Mutations in a nanobody designed against an actinomycete zinc finger protein

The target was a zinc finger protein from Actinomycetes, or possibly one domain of it, with this sequence: MADSRAPSHPQRWRKVSTWETVQVEDRRMCASCRTVVRSYTYRFHPADSPFYERCVWLSWCSGCRVYTGAMVNVPRDQVLPDALASLRPEERERLKASEIRLVEYLSSRPEDT

The site comprised several strands and their adjoining loops, mixing hydrophobic and charged side chains. The binder was a 125-residue nanobody that began as: QVQLQESGGGLVQAGGSLRLSCAASGGTSSRYFMGWFRQAPGKEREFVAASSGSGSLRYYADSVRGRFTISRDNAKNTVYLEMNSLKPEDTAVYYCAADRARGDFPPGPGLVQFWGQGTQVTVSS

Folding the sequences together gives this model.
């Protein structure tokens, strides 16, 4: 049988601490699959929260379907790019509540340059 | 390739302050995310702070929030880490780090391309 073993379901996203990357010109790429490594940082808490500065940082390779995440502090006076600005509030909250859903959504869209 | 040289480490009492500097050569610093990682004995290297190439985006580990400030002077190809209210748990070798890739500076050491030699910071109680 031809490799009909192509998965009957998509390869699952896997959270890792690190993976090997290489820099090619001005882009960071996954060493294994050469897919561009992307990242996104977002405000998780409401603007009136004492935790507003605690942001989630995500970085991923859609080719290998691996991602990593961390909490980073971004001073409240900094404006972060908002890739979810065009979404309805319910959908924004659903995506922000799940790192995997958010990474899947962002990876399926072109990177804004 | 870009070379990074740290300075400003030393011994300080708890509650004190230090300013670390990292000079970049062999490249234009504004094209790099630059930042600081640290490694305490027996521990893995951990993210401390990072600044985008223009300096408009700055990120901090939760453990240093409100105490450390990253800044840069692109005319001098230098990034700084102002460390205040130092604690014994800040004792570590501090490494300057740089990465030319687009996007946010990652907090993990596996995503950093260039490292300095490190400078020891020791905070006594």
């Amino acid at each position: 049988m031809a490799d009909s073993r192509a998965p009957s379901h998509p390869q699952r996203w896997r959270k890792v601490s690190t993976w090997e990357t290489v820099q090619v010109e001005d882009r960071r790429m996954c060493a294994s699959c050469r897919t561009v490594v992307r990242s996104y940082t977002y405000r998780f808490h409401p603007a009136d929260s004492p935790f507003y500065e605690r942001c989630v940082w995500l970085s991923w390779c859609s080719g290998c379907r691996v991602y990593t995440g961390a909490m980073v502090n971004v001073p409240r006076d900094q404006v972060l790019p908002d890739a979810l600005a065009s979404l309805r509030p319910e959908e924004r909250e659903r995506l922000k509540a799940s790192e995997i859903r958010l990474v899947e959504y962002l990876s399926s869209r072109p990177e804004d340059t | 390739q870009v070379q990074l040289q740290e300075s400003g480490g030393g011994l300080v009492q708890a509650g004190g302050s230090l300013r670390l500097s990292c000079a970049a050569s062999g490249g234009t610093s504004s094209r790099y995310f630059m930042g600081w990682f640290r490694q305490a004995p027996g521990k893995e290297r951990e993210f401390v702070a990072a600044s985008s190439g223009s300096g408009s985006l700055r990120y901090y580990a939760d453990s240093v929030r409100g105490r450390f400030t990253i800044s840069r002077d692109n005319a001098k190809n230098t990034v700084y880490l102002e460390m205040n209210s130092l604690k014994p748990e800040d004792t570590a070798v501090y490494y300057c780090a740089a990465d030319r890739a687009r996007g946010d500076f990652p907090p993990g050491p596996g995503l950093v391309q260039f490292w300095g030699q490190g400078t020891q910071v020791t905070v006594s109680s």

Residues were numbered sequentially along each chain, without an antibody numbering scheme. Initially, the binder's CDR2 loop and nearby framework lay along target Met71 to Gln78, while its CDR3 loop reached target Gln23, Arg28 and Trp57. All structures and effects on binding were computed rather than measured.

In round 1, when glutamate in place of Gly110 and phenylalanine in place of Leu111 were introduced into the starting binder, predicted binding improved. The glutamate rested against target Thr18, which glycine had only grazed. The phenylalanine kept leucine's backbone hydrogen bond to target Arg28 and its contact with Trp57, and added packing against Thr21 and Arg28. The larger ring probably covered this surface better, although either mutation could have contributed. Both were carried forward.

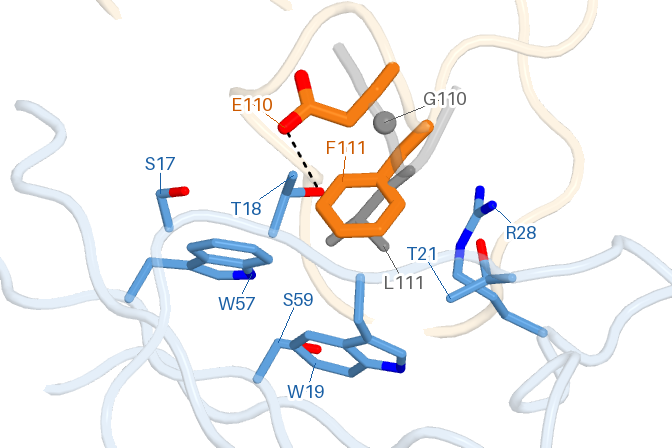
Phenylalanine in place of Leu111 and glutamate in place of Gly110 near target Thr18, Thr21, Arg28 and Trp57, with old side chains gray, new ones orange and target residues blue. Throughout, dashed lines are the polar contacts of just the one model drawn; the discussion ignores those that don't recur across predictions.

Round 2 evaluated tyrosine in place of Arg58 and glycine in place of Arg102. This binder was predicted to bind far more weakly than the best design so far. Tyrosine retained the backbone hydrogen bond to target Gln78 but lost the packing there. Glycine exchanged packing against target Asp26 for a backbone hydrogen bond, and may also have made CDR3 too flexible.

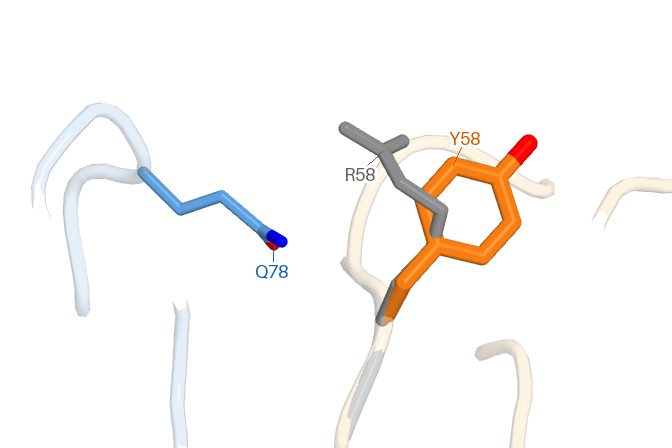
Tyrosine in place of Arg58, beside target Gln78.

In round 3, tyrosine in place of Arg58 and leucine in place of Glu110 in the binder greatly weakened modelled binding. This time tyrosine preserved arginine's contacts with target Gln78. Leucine lay against target Trp57, whereas glutamate had met Thr18, and binder Pro107 lost its hold on target Trp57 and Val72 as binder Pro109 took over. The hydrophobic leucine may have drawn CDR3 into a poorer arrangement, though the tyrosine shared with round 2 remained suspect.

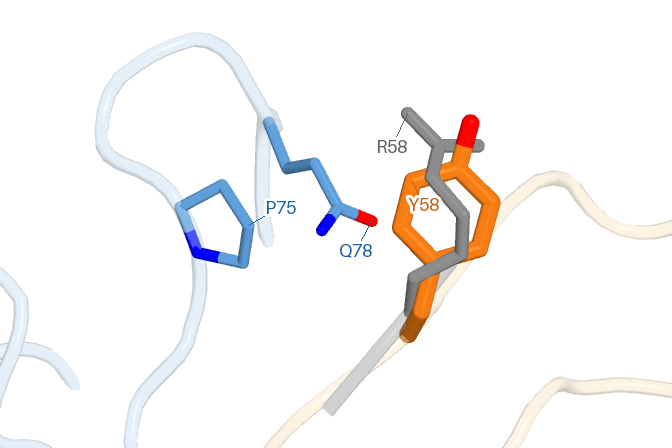
Tyrosine in place of Arg58, with target Pro75 and Gln78.

The round 4 variant, with glutamate in place of Arg100 and aspartate in place of Glu110, had an estimated affinity far below that of the best design so far. The original residues had touched target Glu25 and Thr18, respectively, but the variant could not be placed reliably. Repulsion between the new glutamate and target Glu25 was one possible cause, and the shorter reach of aspartate another.

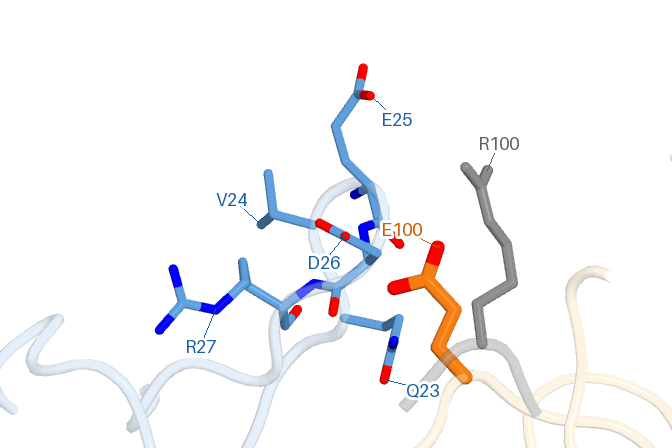
Glutamate in place of Arg100, overlaid on the earlier design's pose near target Gln23, Glu25 and Asp26.

In round 5, asparagine in place of Leu57 with tryptophan in place of Arg102 was computed to be highly unfavorable. The leucine had lightly brushed target Gln78 to Leu80, and the arginine had rested on target Asp26. No dependable binding geometry emerged, so contacts could not show whether the added polarity or the added bulk mattered more.

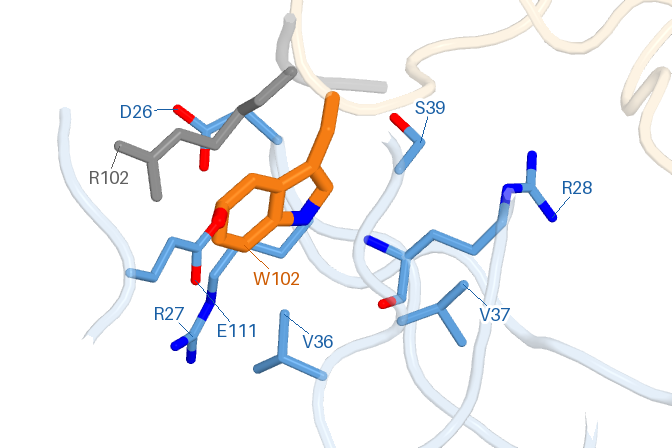
Tryptophan in place of Arg102, near target Asp26, Arg27 and Arg28.

Should the binder carry proline in place of Arg102 and threonine in place of Glu110, as in round 6, its affinity was expected to fall steeply. The old side chains had met target Asp26 and Thr18, while the placement of the new ones was uncertain. Proline restricts the backbone and threonine branches close to it, so either might have distorted CDR3.

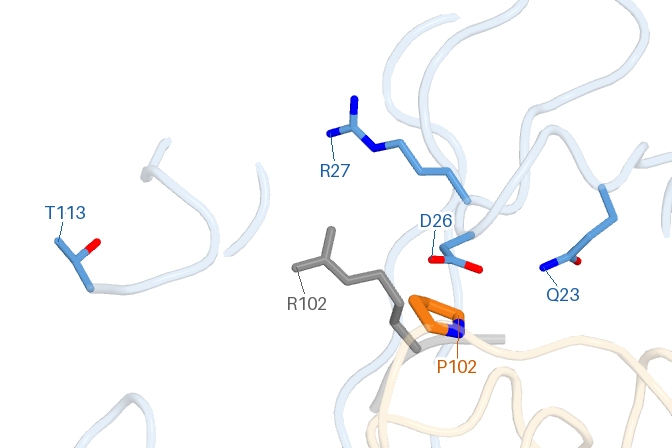
Proline in place of Arg102, near target Gln23, Asp26 and Arg27.

When asparagine in place of Asp99 and histidine in place of Gly108 were introduced in round 7, predicted binding improved over the round 1 design. Asparagine gave up a salt bridge to target Arg28, and histidine just reached target Ser17 from a position that had made no lasting contact. Binder Asp104 also lost its hydrogen bond to target Thr41. These contacts did not explain the gain. Both mutations joined the best design so far.

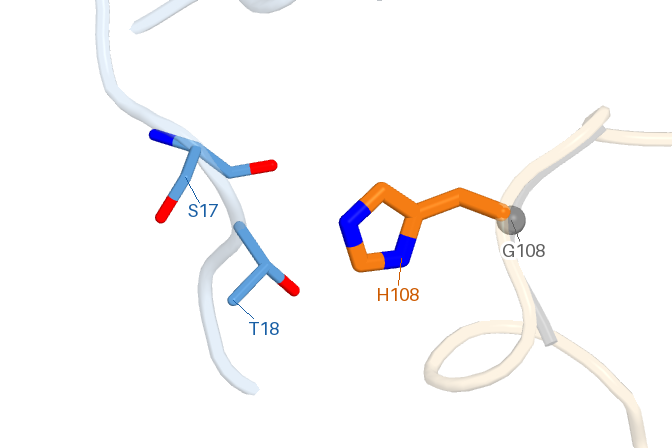
Histidine in place of Gly108, near target Ser17 and Thr18.

Round 8 evaluated leucine in place of Asp104 and phenylalanine in place of Pro107. This binder was predicted to bind about as strongly as the best design so far. Leucine traded hydrogen bonds with target Ser39 and Trp57 for added packing against Arg28, while phenylalanine met target Trp57 and Val72 as proline had. Nonpolar contact may have offset the lost bonds. Neither mutation was kept.

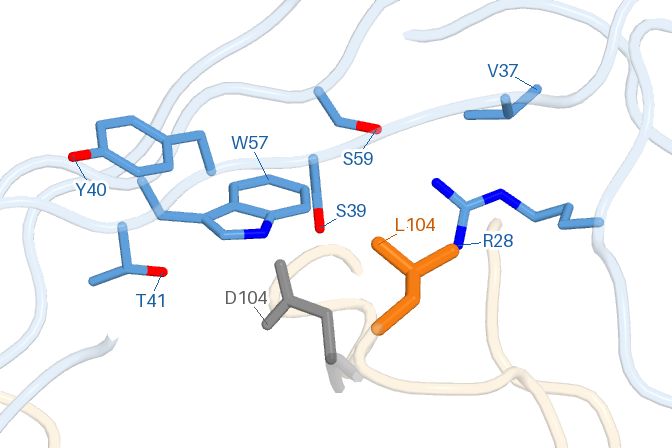
Leucine in place of Asp104, among target Arg28, Ser39 and Trp57.

In round 9, glutamate in place of Arg100 and leucine in place of Phe111 in the binder weakened modelled binding. Glutamate lost arginine's backbone hydrogen bond to target Gln23 and sat near the acidic Glu25 and Asp26. Phenylalanine had pressed against target Thr18, Trp19, Thr21, Arg28 and Trp57, a patch that leucine only skimmed. Both charge repulsion and poorer filling were plausible causes.

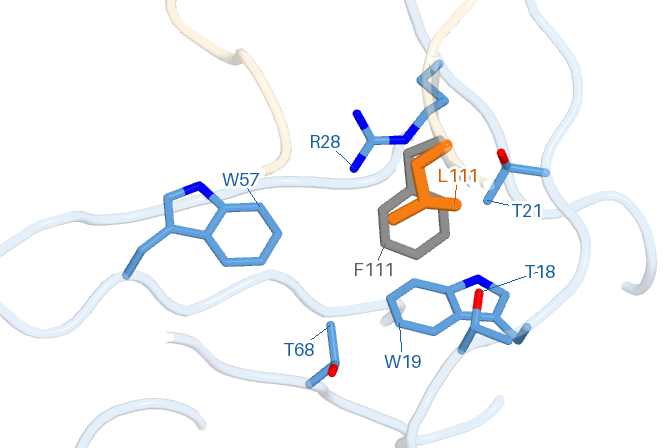
Leucine in place of Phe111, among target Thr18, Trp19, Thr21, Arg28 and Trp57.

The round 10 variant, with threonine in place of Arg102 and histidine in place of Pro106, had an estimated affinity close to that of the best design so far. Threonine stayed against target Asp26, and binder Arg100 took over the salt bridge to it, perhaps compensating. Histidine added target Arg28 to proline's contact with Trp57, but binder Phe111 came away from that tryptophan. The variant was set aside.

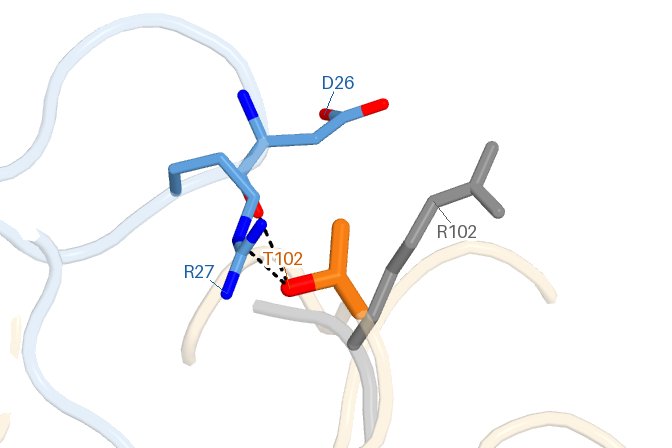
Threonine in place of Arg102, beside target Asp26 and Arg27.

In round 11, serine in place of both Tyr59 and Arg102 had essentially no computed effect, and neither was retained. Binder Ser59 still touched target Val72 but lacked tyrosine's hydrogen bond to Thr41 and contact with Val74. Binder Ser102 largely let go of target Asp26. Other residues may have made up the difference, as binder Phe47 reached target Val72 and binder Arg100 again paired with target Asp26.

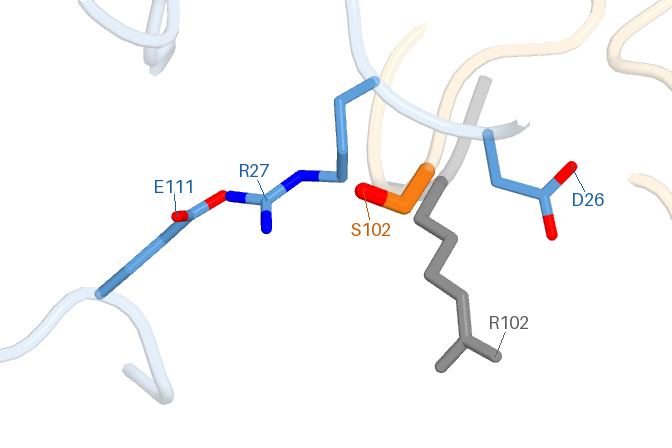
Serine in place of Arg102, near target Asp26, Arg27 and Glu111.

Should the binder carry aspartate in place of Leu57 and serine in place of Tyr59, as in round 12, its affinity was expected to drop sharply. Leucine had lain at the edge of target Gln78 and Leu80, and tyrosine against target Val72 and Val74. The variant had no trustworthy placement. Since the same serine was tolerated in round 11, a charge beside the nonpolar target Leu80 seemed the likelier problem.

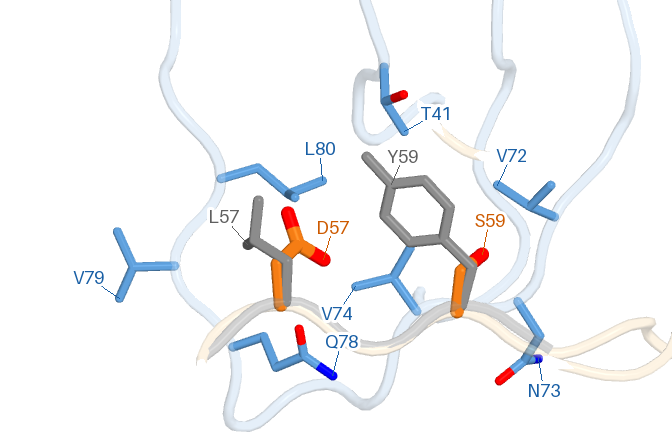
Serine in place of Tyr59 and aspartate in place of Leu57, overlaid on the earlier design's pose near target Val72, Val74, Gln78 and Leu80.

When leucine in place of Asp104 and glutamine in place of Phe111 were introduced in round 13, predicted binding weakened. Leucine made a backbone hydrogen bond to target Ser39 and lay against Thr41 and Trp57. Glutamine touched and hydrogen-bonded to target Arg28 but abandoned the rest of phenylalanine's patch. Because the leucine was tolerated in round 8, the missing ring was the more probable cause.

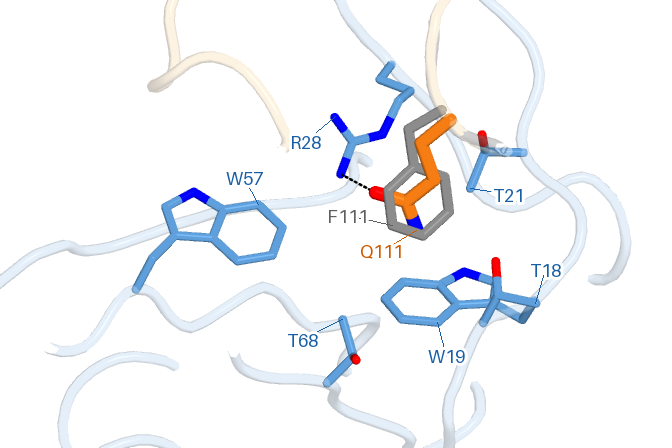
Glutamine in place of Phe111, near target Trp19, Thr21, Arg28 and Trp57.

Round 14 evaluated serine in place of both Tyr59 and Phe111. This binder was predicted to bind far more weakly than the best design so far. Of tyrosine's contacts, binder Ser59 kept only target Val72, while binder Ser111 scarcely reached target Thr21 and Arg28. Comparison with round 11 suggested that emptying phenylalanine's patch was the main cost, possibly compounded by losing both rings together.

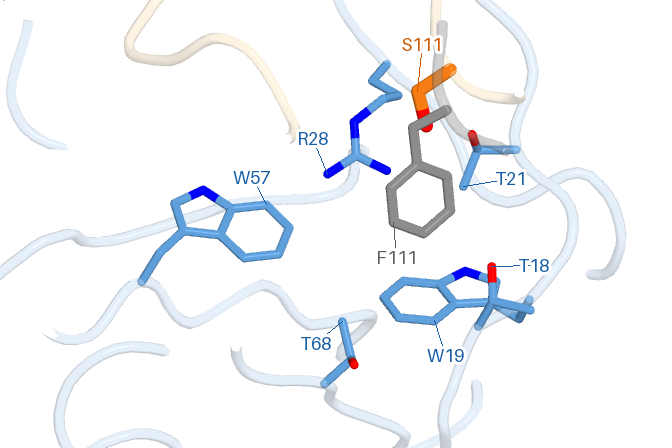
Serine in place of Phe111, near target Trp19, Thr21, Arg28 and Trp57.

In round 15, lysine in place of Arg58 and tyrosine in place of Arg102 in the binder left modelled binding about as it was. The backbone hydrogen bonds to target Gln78 and Asp26 survived, although packing on both was lost. Tyrosine leaned on target Arg27, and binder Arg100 supplied the salt bridge to target Asp26, which may have preserved the balance. Neither mutation was adopted.

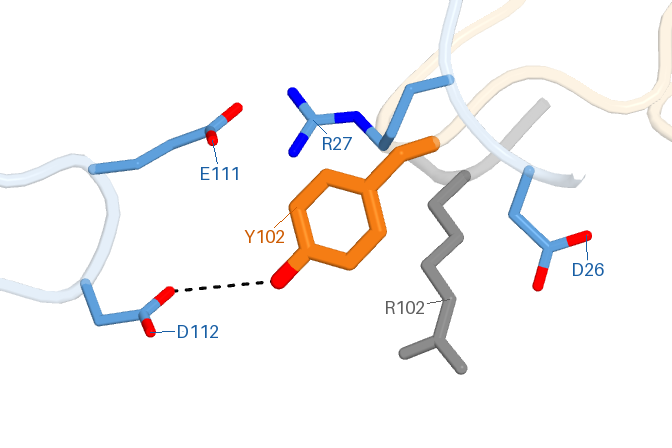
Tyrosine in place of Arg102, beside target Asp26 and Arg27.

The round 16 variant, with proline in place of Asp104 and tyrosine in place of Val112, had an estimated affinity above that of the best design so far. Aspartate had hydrogen-bonded to target Ser39 and Trp57, whereas proline nestled against target Arg28 and Val37, with a backbone hydrogen bond to Trp57. Binder residue 112 made no persistent target contact in either form. Proline may have added nonpolar packing and stiffened the loop, but an indirect effect of tyrosine could not be excluded. Both were kept.

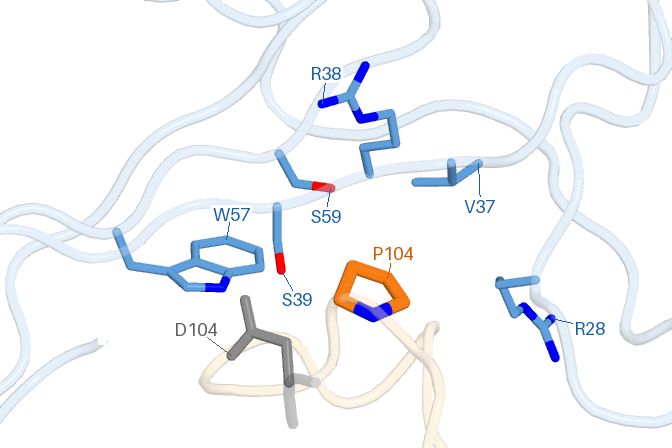
Proline in place of Asp104 near target Arg28, Val37, Ser39 and Trp57, with the old binder overlaid on the new pose.

The best design overall combined Asn99, Pro104, His108, Glu110, Phe111 and Tyr112. It had a confidently modelled interface, was predicted to bind far better than the starting nanobody, and had this sequence: QVQLQESGGGLVQAGGSLRLSCAASGGTSSRYFMGWFRQAPGKEREFVAASSGSGSLRYYADSVRGRFTISRDNAKNTVYLEMNSLKPEDTAVYYCAANRARGPFPPHPEFYQFWGQGTQVTVSS

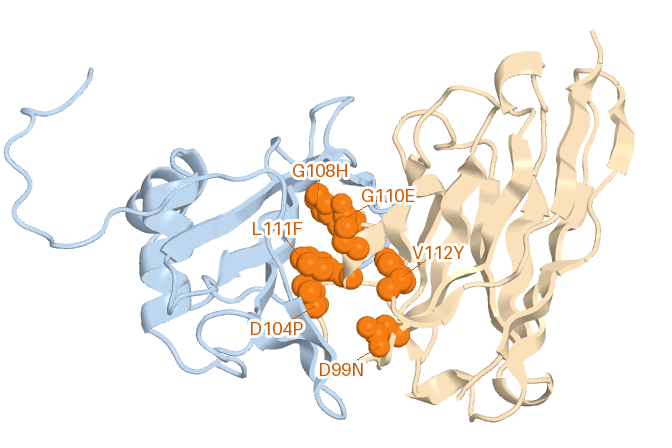
The whole final complex, with the target pale blue, the binder pale orange and side chains that differ from the start as orange spheres.

The predictions favored a binder that covered the surface around target Trp57 with rings. The best-supported preference was for phenylalanine at binder position 111, against target Thr21 and Trp57. Binder Pro104, Pro107 and His108 surrounded the same tryptophan, although paired mutations left individual contributions uncertain. The framework supplied polar contacts from positions that were never varied: binder Tyr60 bonded through its backbone to target Asn73, and binder Asp62 and Arg65 formed salt bridges with target Arg54 and Glu53, respectively.

Elsewhere in the binder, the predictions favored leucine at 57, arginine or lysine at 58, arginine at 100 near the target's acidic loop, and glutamate at 110. Position 102 accepted arginine, threonine, serine or tyrosine. The changes to avoid, each seen only alongside another mutation, were smaller or polar side chains at 111, asparagine or aspartate at 57, tyrosine at 58, glutamate at 100, glycine, proline or tryptophan at 102, and leucine, aspartate or threonine at 110.